# Changing an antibody Fv against a Micromonospora immunity protein

The target was a contact-dependent growth inhibition system immunity protein from Micromonospora, or possibly one domain of it.

Target sequence: MATIEQLERSVWPDPGSDASFLVTRCAHLRRKPLAEFTVEDLRMMLGQEIGVPALLPLAVQVLLRDPLVEGDYYPGDLLSNVLRLPD

Starting Fv, numbered sequentially along each chain: VH: QVQLVQSGAEMKKPGSSVKVSCKASGGTSNKYLLDWVRQAPGQGLEWMGGIISILGATKYAEKFQGRLTITADRATNTAYMELSSLRFEDTAIYYCARWQVYKGLPVPGAYWGQGTLVTVSS VL: DIVMTQSPLSLPVTPGEPASISCRSNQSLVRSNGNRYLNWYLQRPGQSPQVLIYFGSNRAPGVPDRFSGSGSGTDFTLKISRVEAEDVGVYYCMQISHTPYTFGPGTKVDIK

This is the structural model for those sequences.
């Protein structure tokens, strides 16, 4: 199954040892198979506007099933991140 | 404040179709979750289905599956519902209703259109 | 589908007095996160519905503090501490836990 790294044809440099958890996790998620993405993975990456063309269709399918699905933070945290995306 | 303006009342015959529009006031985000809810005369509220305006993804209540189509045009900030194969029991006021985030929580029916009366009679 | 009921279906009130409306579901509306997936709406005569209470007990913007929501599990209550004439209308609870979302049958509040 494809990854964001493969679909974008772009390899990010490894984060430095002083990178935050968020930066480190997003870099790792770019290499994660899309089929394995959790709600929290989608929430985090879309909140950072990373991999949006690949992830947005997946997120919308999750939200169709339950718009109030919760990642790690609160009901609808994924929905909130999707609705805040720029045009 | 968000204002939702719906198209006018419709008189329809059984077996025909109706299309109702719901336009959001200028300056309102075109990224939203919107439901259609109907109310038969003297009756309560019935959720019909909804749409996520991004990518136009829709979900329908099973009883309307196959007859109901919900669409959205983000350029004009207008959502539509179309109900086909109309029956007498489809006589109702049809409302559009948008979700809004209140204190971090998404809430359906935060803003409602004024309603569109659809009367089905022979 | 989750079935919602309300009691009473008709509630005549005297202004200044408290009012209480019950809403019950045939399944729990509380998810593992502890949140209550139940909202309350008011439809005044000739108007569209408006949200009053979301997620069990939160008042929507602009809703007076005489309205309060409580309850959990399958039993929820809307209270109006001191009814005013403008509170006349039909009150609906709505579960937002599972599609299709479903409303209670409504409680018509009217002045005696």

Every structure and binding effect described here was computed, and none was measured.

## H:L55F and L:Y37R

The mutant combining H:L55F in CDR-H2 with L:Y37R in CDR-L1 was a poorer predicted binder than the starting design. (H: and L: mark the heavy and light chains; residues without a prefix belong to the target.)

H:F55 lay against L56, P57 and V60, as the leucine had, so the larger side chain found no new partner. L:Y37 had rested on L68 and P75. Arginine kept L68, hydrogen-bonded to its backbone and formed a salt bridge with D66, but gave up P75. Elsewhere, H:K31 lost L83, and H:L105 shifted from P75 to Y74. The new polar bonds may not have made up for the lost ring, although either change could have been responsible. The starting design remained the parent sequence.

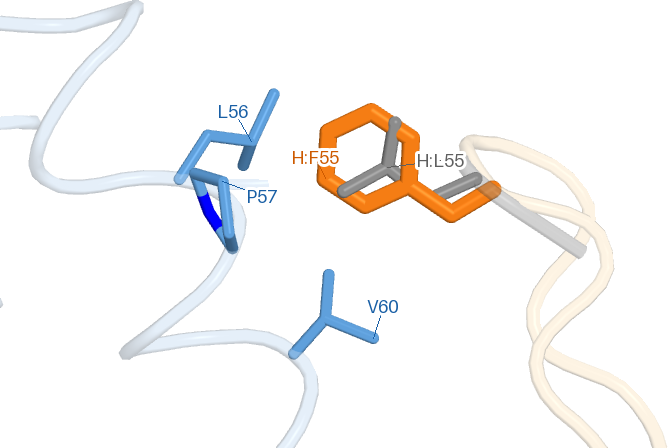
H:L55F beside L56, P57 and V60, with the old side chain in gray, the new one in orange and target residues in blue. Only one of the repeated predictions is pictured each time, with dashes for its possible hydrogen bonds; only those that persist from model to model count as bonds in the text.

## H:K31N and H:L55A

Together, H:K31N in CDR-H1 and H:L55A in CDR-H2 were predicted to be helpful. H:K31 had touched L83 and L85, hydrogen-bonded to the L85 backbone and paired with D87. Asparagine gave up the salt bridge, stayed against L83 and hydrogen-bonded to the backbone of V82, L83 and L85. A short amide plausibly suited this spot, where a target helix ends and backbone groups become available.

H:A55 kept only V60 of the leucine's partners, and H:I54 lost V82. Meanwhile, CDR-H3 gained contacts: H:W99 met L79, H:V101 met S80, and the H:G104 backbone hydrogen-bonded to S80. Neither change was tested alone, so the credit belonged to the pair. Both entered the parent sequence.

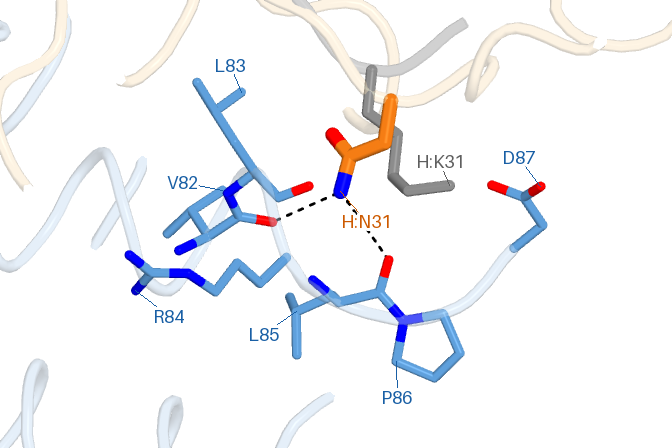
H:K31N with the target stretch from V82 to D87.

## H:T58A

With H:T58A in CDR-H2, the mutant was predicted to bind more tightly. Threonine and alanine each only grazed L64, so the contacts did not explain the gain. The change was carried forward.

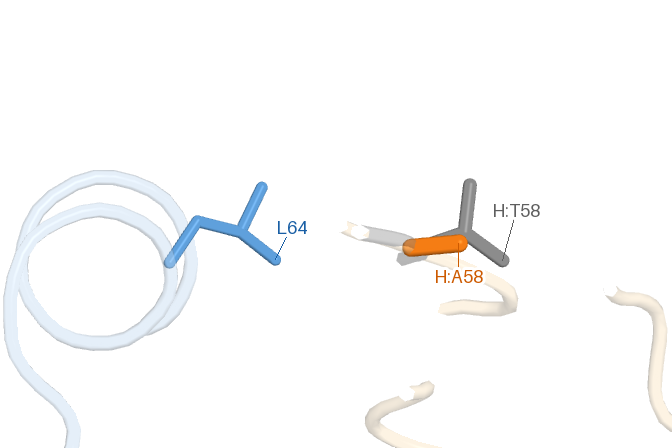
H:T58A next to target L64.

## L:Y101L

The CDR-L3 change L:Y101L was predicted to be harmless but brought no gain. Tyrosine had brushed P67, whereas leucine made no lasting contact with the target. H:L33 also lost P67, and H:L105 lost Y74. These contacts appeared dispensable, and the parent sequence kept its tyrosine.

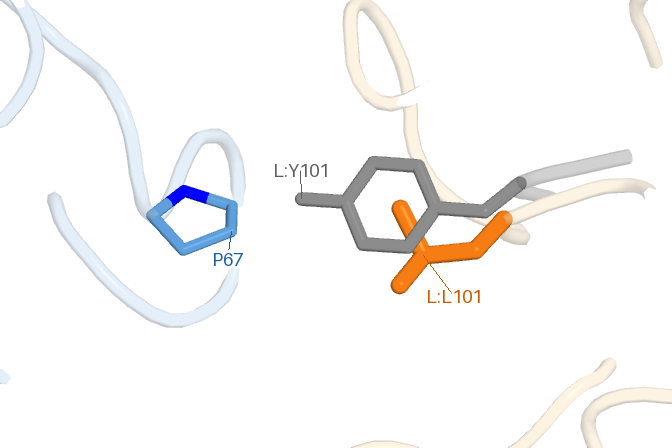
L:Y101L near target P67.

## H:I52D and L:R31M

The calculation strongly disfavored the pairing of H:I52D in CDR-H2 with L:R31M in CDR-L1. In the parent sequence, H:I52 sat against V60, L63 and L64 on a hydrophobic helix face, and L:R31 formed a salt bridge with D66. The mutant could not be placed reliably on the target, so its contacts were unknown.

Burying a carboxylate among aliphatic side chains is costly because it sheds water without finding a polar partner. That made H:I52D a likely cause, but methionine also removed the charge facing D66, and the effects could not be separated. Both changes were discarded.

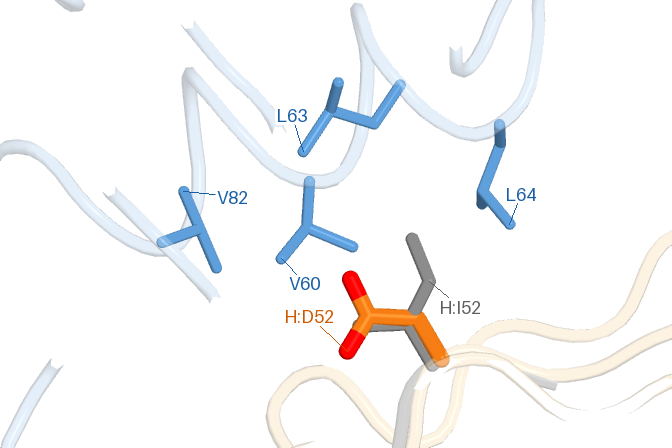
H:I52D with V60, L63, L64 and V82, the mutant laid onto the pose of the parent sequence.

## H:A58T and L:Y37G

A mutant carrying H:A58T in CDR-H2 and L:Y37G in CDR-L1 was predicted to bind much more weakly. The restored threonine skimmed L64, as alanine had. Glycine removed the ring that had covered L68 and P75 and made no stable contact of its own. L:R31 gained contact with L68, but H:N31 lost its hydrogen bonds to the V82 and L83 backbone, and H:W99 lost L79.

Undoing the helpful H:T58A presumably accounted for part of the decline. Its size suggested that the tyrosine mattered too, in keeping with the earlier mutant containing L:Y37R. Neither change was kept.

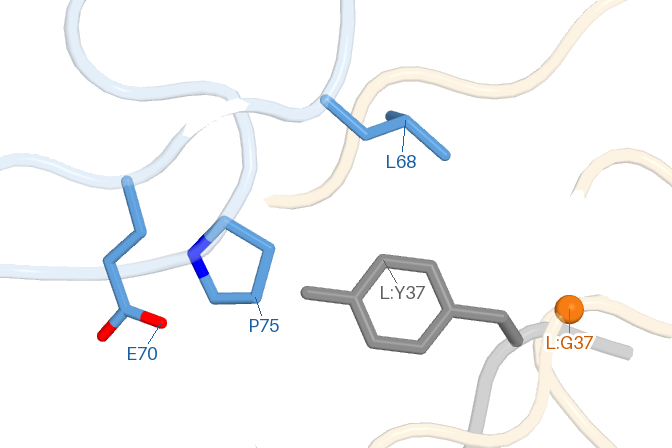
L:Y37G with target L68, E70 and P75.

## L:I96V

The calculation was indifferent to L:I96V in CDR-L3. Valine, one carbon smaller, rested against L68 just as isoleucine had, so either branched hydrophobic side chain seemed sufficient. The parent sequence stayed as it was.

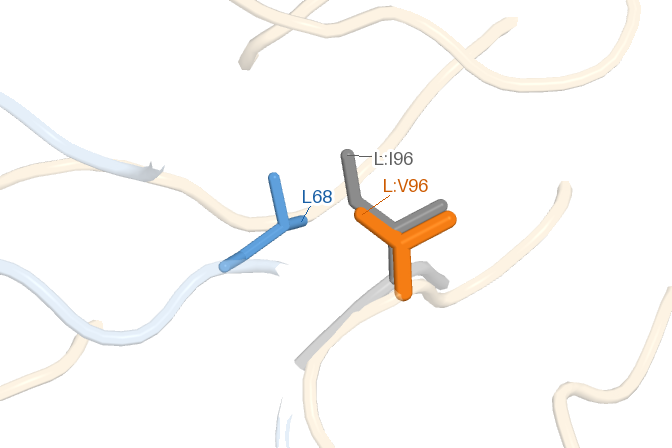
L:I96V against target L68.

## L:N33F and L:Y101F

Combining L:N33F in CDR-L1 with L:Y101F in CDR-L3 left predicted binding about the same. L:N33 had touched E70 and hydrogen-bonded to it. Phenylalanine could not form that bond but lay along E70 and D72, while L:Y37 picked up hydrogen bonds to E70 and the L68 backbone.

L:F101 made fuller contact with P67 than tyrosine had, and L:T99 reached P67 as H:L33 lost it. The gains and losses may have balanced, and the pair was not adopted.

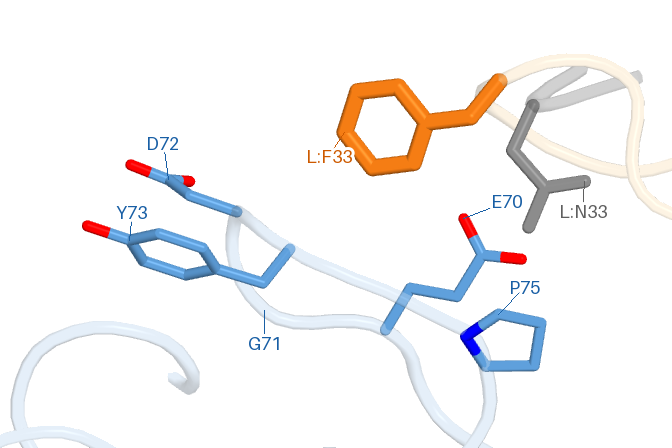
L:N33F with target E70, G71, D72, Y73 and P75.

## H:G104W

H:G104W in CDR-H3 was predicted to be neutral. Glycine had hydrogen-bonded to S80 through its backbone, and tryptophan kept that bond while setting its ring against Y74. Elsewhere, H:I54 lost L85. There appeared to be room for a large side chain but no net reward for it, so glycine stayed.

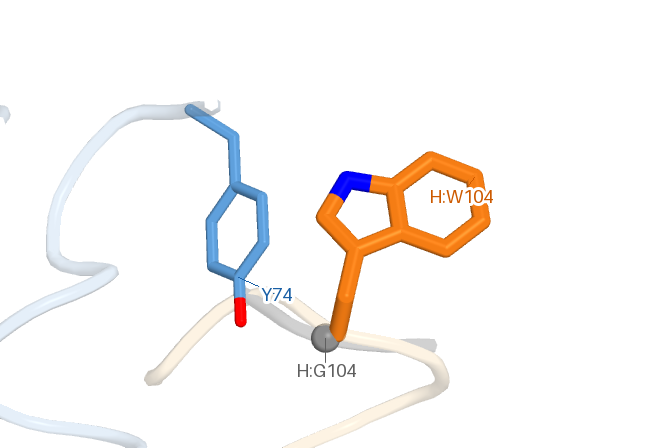
H:G104W beside target Y74.

## H:P106F

The H:P106F mutant, also altered in CDR-H3, was neither a better nor a poorer predicted binder. Proline had nestled against L68, G76 and L79. Phenylalanine kept G76 and L79, left L68 and extended along the helix to S80 and L83.

H:L33 gained L83, but H:W99 lost L79, H:I54 lost L56, and H:N31 lost its hydrogen bond to the V82 backbone. The larger ring seemed to redistribute the packing without improving it, and proline was retained.

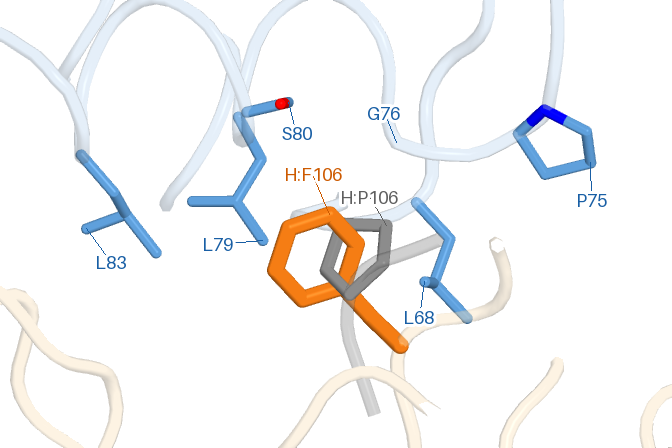
H:P106F among target L68, P75, G76, L79, S80 and L83.

## L:R31H

L:R31H in CDR-L1 was predicted to be harmful. Arginine had formed a salt bridge with D66, whereas histidine, shorter and mostly uncharged at neutral pH, found no persistent partner. Losing the bridge with nothing in return may have caused the decline. The change was dropped.

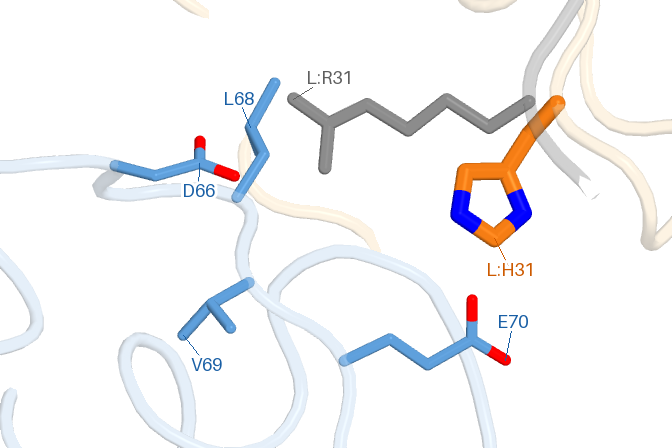
L:R31H near target D66, L68, V69 and E70.

## H:L105I and L:L38V

The calculation favored the mutant with H:L105I in CDR-H3 and L:L38V in CDR-L1. H:L105 had leaned on Y74 and P75, while isoleucine only lightly touched those residues and S80. Neither leucine nor valine at L:38 engaged the target.

The contacts therefore offered no explanation. Both new side chains branch close to the backbone and might have influenced loop shape, but this was conjecture, and neither was tested alone. Both joined the parent sequence.

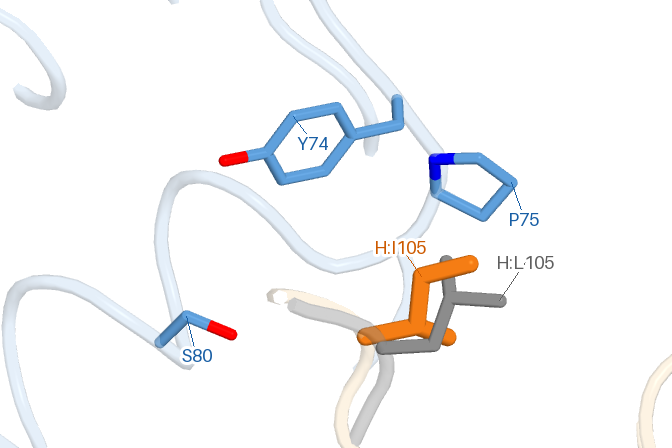
H:L105I with target Y74, P75 and S80.

## L:Y101A

Shortening the CDR-L3 tyrosine with L:Y101A was predicted to be harmless. Its faint contact with P67 disappeared, H:L33 also lost P67, and L:T99 gained a hydrogen bond to the R65 backbone. As with leucine, the result suggested that the ring contributed little. With no gain, the change was not kept.

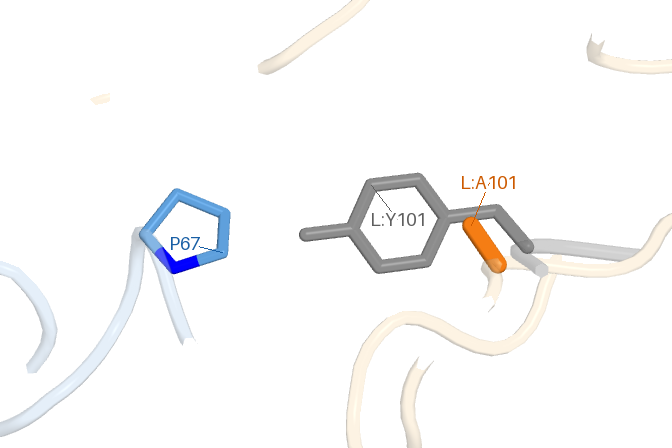
L:Y101A near target P67.

## L:R31N

L:R31N in CDR-L1 made no real difference to predicted binding. Asparagine lost the salt bridge with D66 and only brushed E70. L:N33 no longer pressed against E70, and the H:G104 backbone gained a hydrogen bond to Y74.

The salt bridge thus appeared not to be essential, and its loss alone could not explain the histidine result. The new hydrogen bond might have compensated, or the updated parent sequence might have been more tolerant. Arginine was retained.

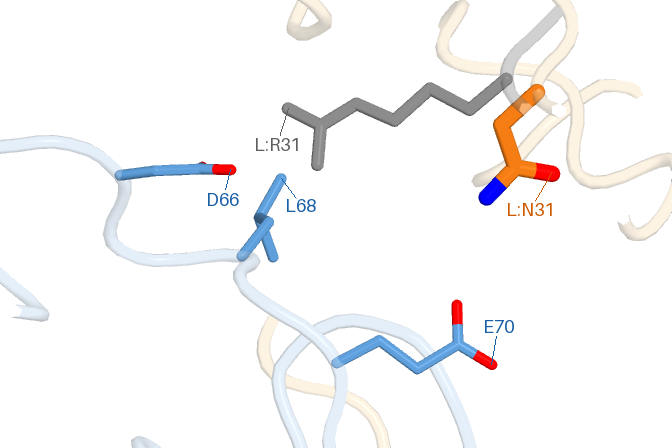
L:R31N near target D66, L68 and E70.

## H:L33Y and H:K59A

The mutant with H:L33Y in CDR-H1 and H:K59A in CDR-H2 was predicted to bind about as tightly as the parent sequence. Tyrosine covered P67 and L79, as leucine had. Alanine still touched L64 but could not make the lysine's hydrogen bond to its backbone.

Elsewhere, H:I52 gained V60, H:I105 gained Y74, and L:Y101 settled against P67. This extra packing may have offset the missing bond. Neither change was carried forward.

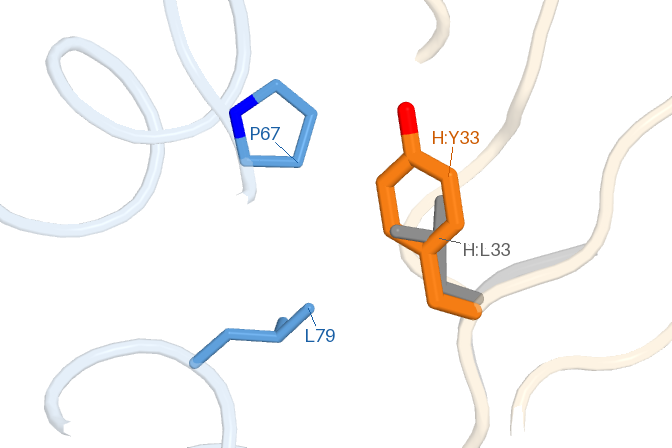
H:L33Y with target P67 and L79.

## L:N35G

The calculation neither favored nor disfavored L:N35G in CDR-L1. Asparagine had rested on P75, and glycine lost that contact, while the H:G104 backbone gained a hydrogen bond to Y74. The side chain seemed expendable, perhaps because L:Y37 and L:F55 also covered P75. The parent sequence was unchanged.

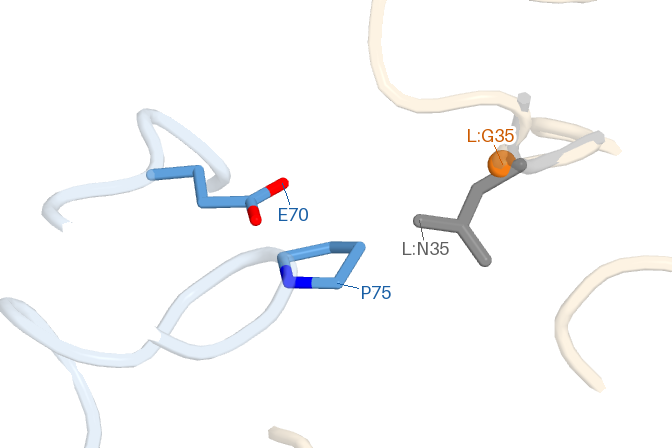
L:N35G near target E70 and P75.

## L:N35Y and L:Y101L

L:N35Y in CDR-L1 together with L:Y101L in CDR-L3 was predicted to be neutral. The new tyrosine met P75, as asparagine had, and leucine again gave up the light touch on P67. H:G104 and H:I105 gained a backbone hydrogen bond and a packing contact with Y74, respectively. H:L33 lost P67, and H:K59 lost its bond to the L64 backbone.

Since L:Y101L alone had been neutral in an earlier parent sequence, the ring at L:35 probably added little. The pair was not adopted.

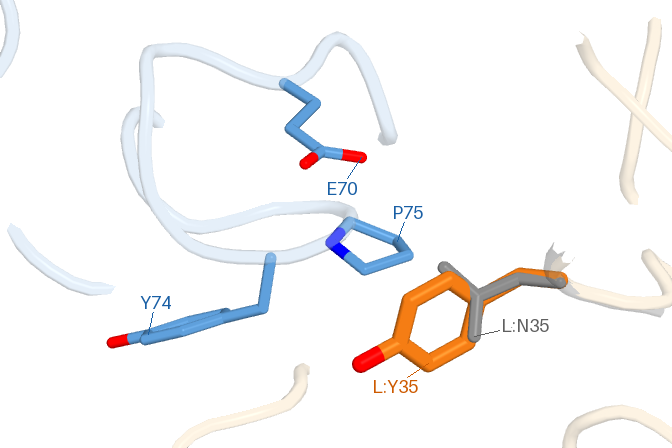
L:N35Y with target E70, Y74 and P75.

## The final design

The best design carried H:K31N, H:L55A, H:T58A, H:L105I and L:L38V. It was a far better predicted binder than the starting Fv, and its interface was modelled with confidence.

Final sequence: VH: QVQLVQSGAEMKKPGSSVKVSCKASGGTSNNYLLDWVRQAPGQGLEWMGGIISIAGAAKYAEKFQGRLTITADRATNTAYMELSSLRFEDTAIYYCARWQVYKGIPVPGAYWGQGTLVTVSS VL: DIVMTQSPLSLPVTPGEPASISCRSNQSLVRSNGNRYVNWYLQRPGQSPQVLIYFGSNRAPGVPDRFSGSGSGTDFTLKISRVEAEDVGVYYCMQISHTPYTFGPGTKVDIK

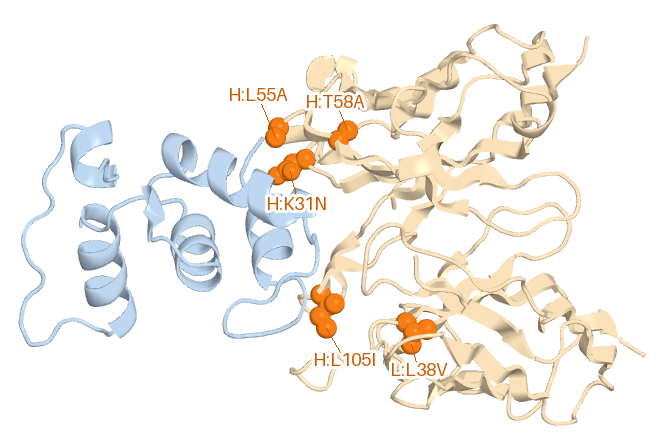
The final complex, with the target in pale blue, the binder in pale orange and side chains that differ from the start as orange spheres.

## What the predictions favored against this target

The modelled interface rested largely on hydrophobic packing. CDR-H2 covered the helix bearing L56, V60, L63 and L64, with aliphatic side chains at H:52 and H:54 and alanines at H:55 and H:57. The loop residues P67, L68 and P75, with nearby L79, were enclosed by H:L33, H:W99, H:P106, L:Y37, L:F55 and L:I96. Aromatic rings and nonpolar side chains appeared to suit this region.

Polar groups served at the margins. H:N31 bonded to the backbone of V82, L83 and L85, the H:G104 backbone to S80, and L:R31 paired with D66, although asparagine was tolerated there. The predictions also favored alanine at H:58 and the pairing of H:I105 with L:V38, for reasons the contacts did not reveal.

The predictions argued against histidine at L:31 and, from double mutants only, against a charge at H:52 or removal of the L:Y37 ring. Positions L:35 and L:101 tolerated varied side chains, and added bulk at H:104 or H:106 brought no predicted gain. Overall, the calculation favored keeping the hydrophobic patches covered and matching exposed target backbone with a short polar side chain.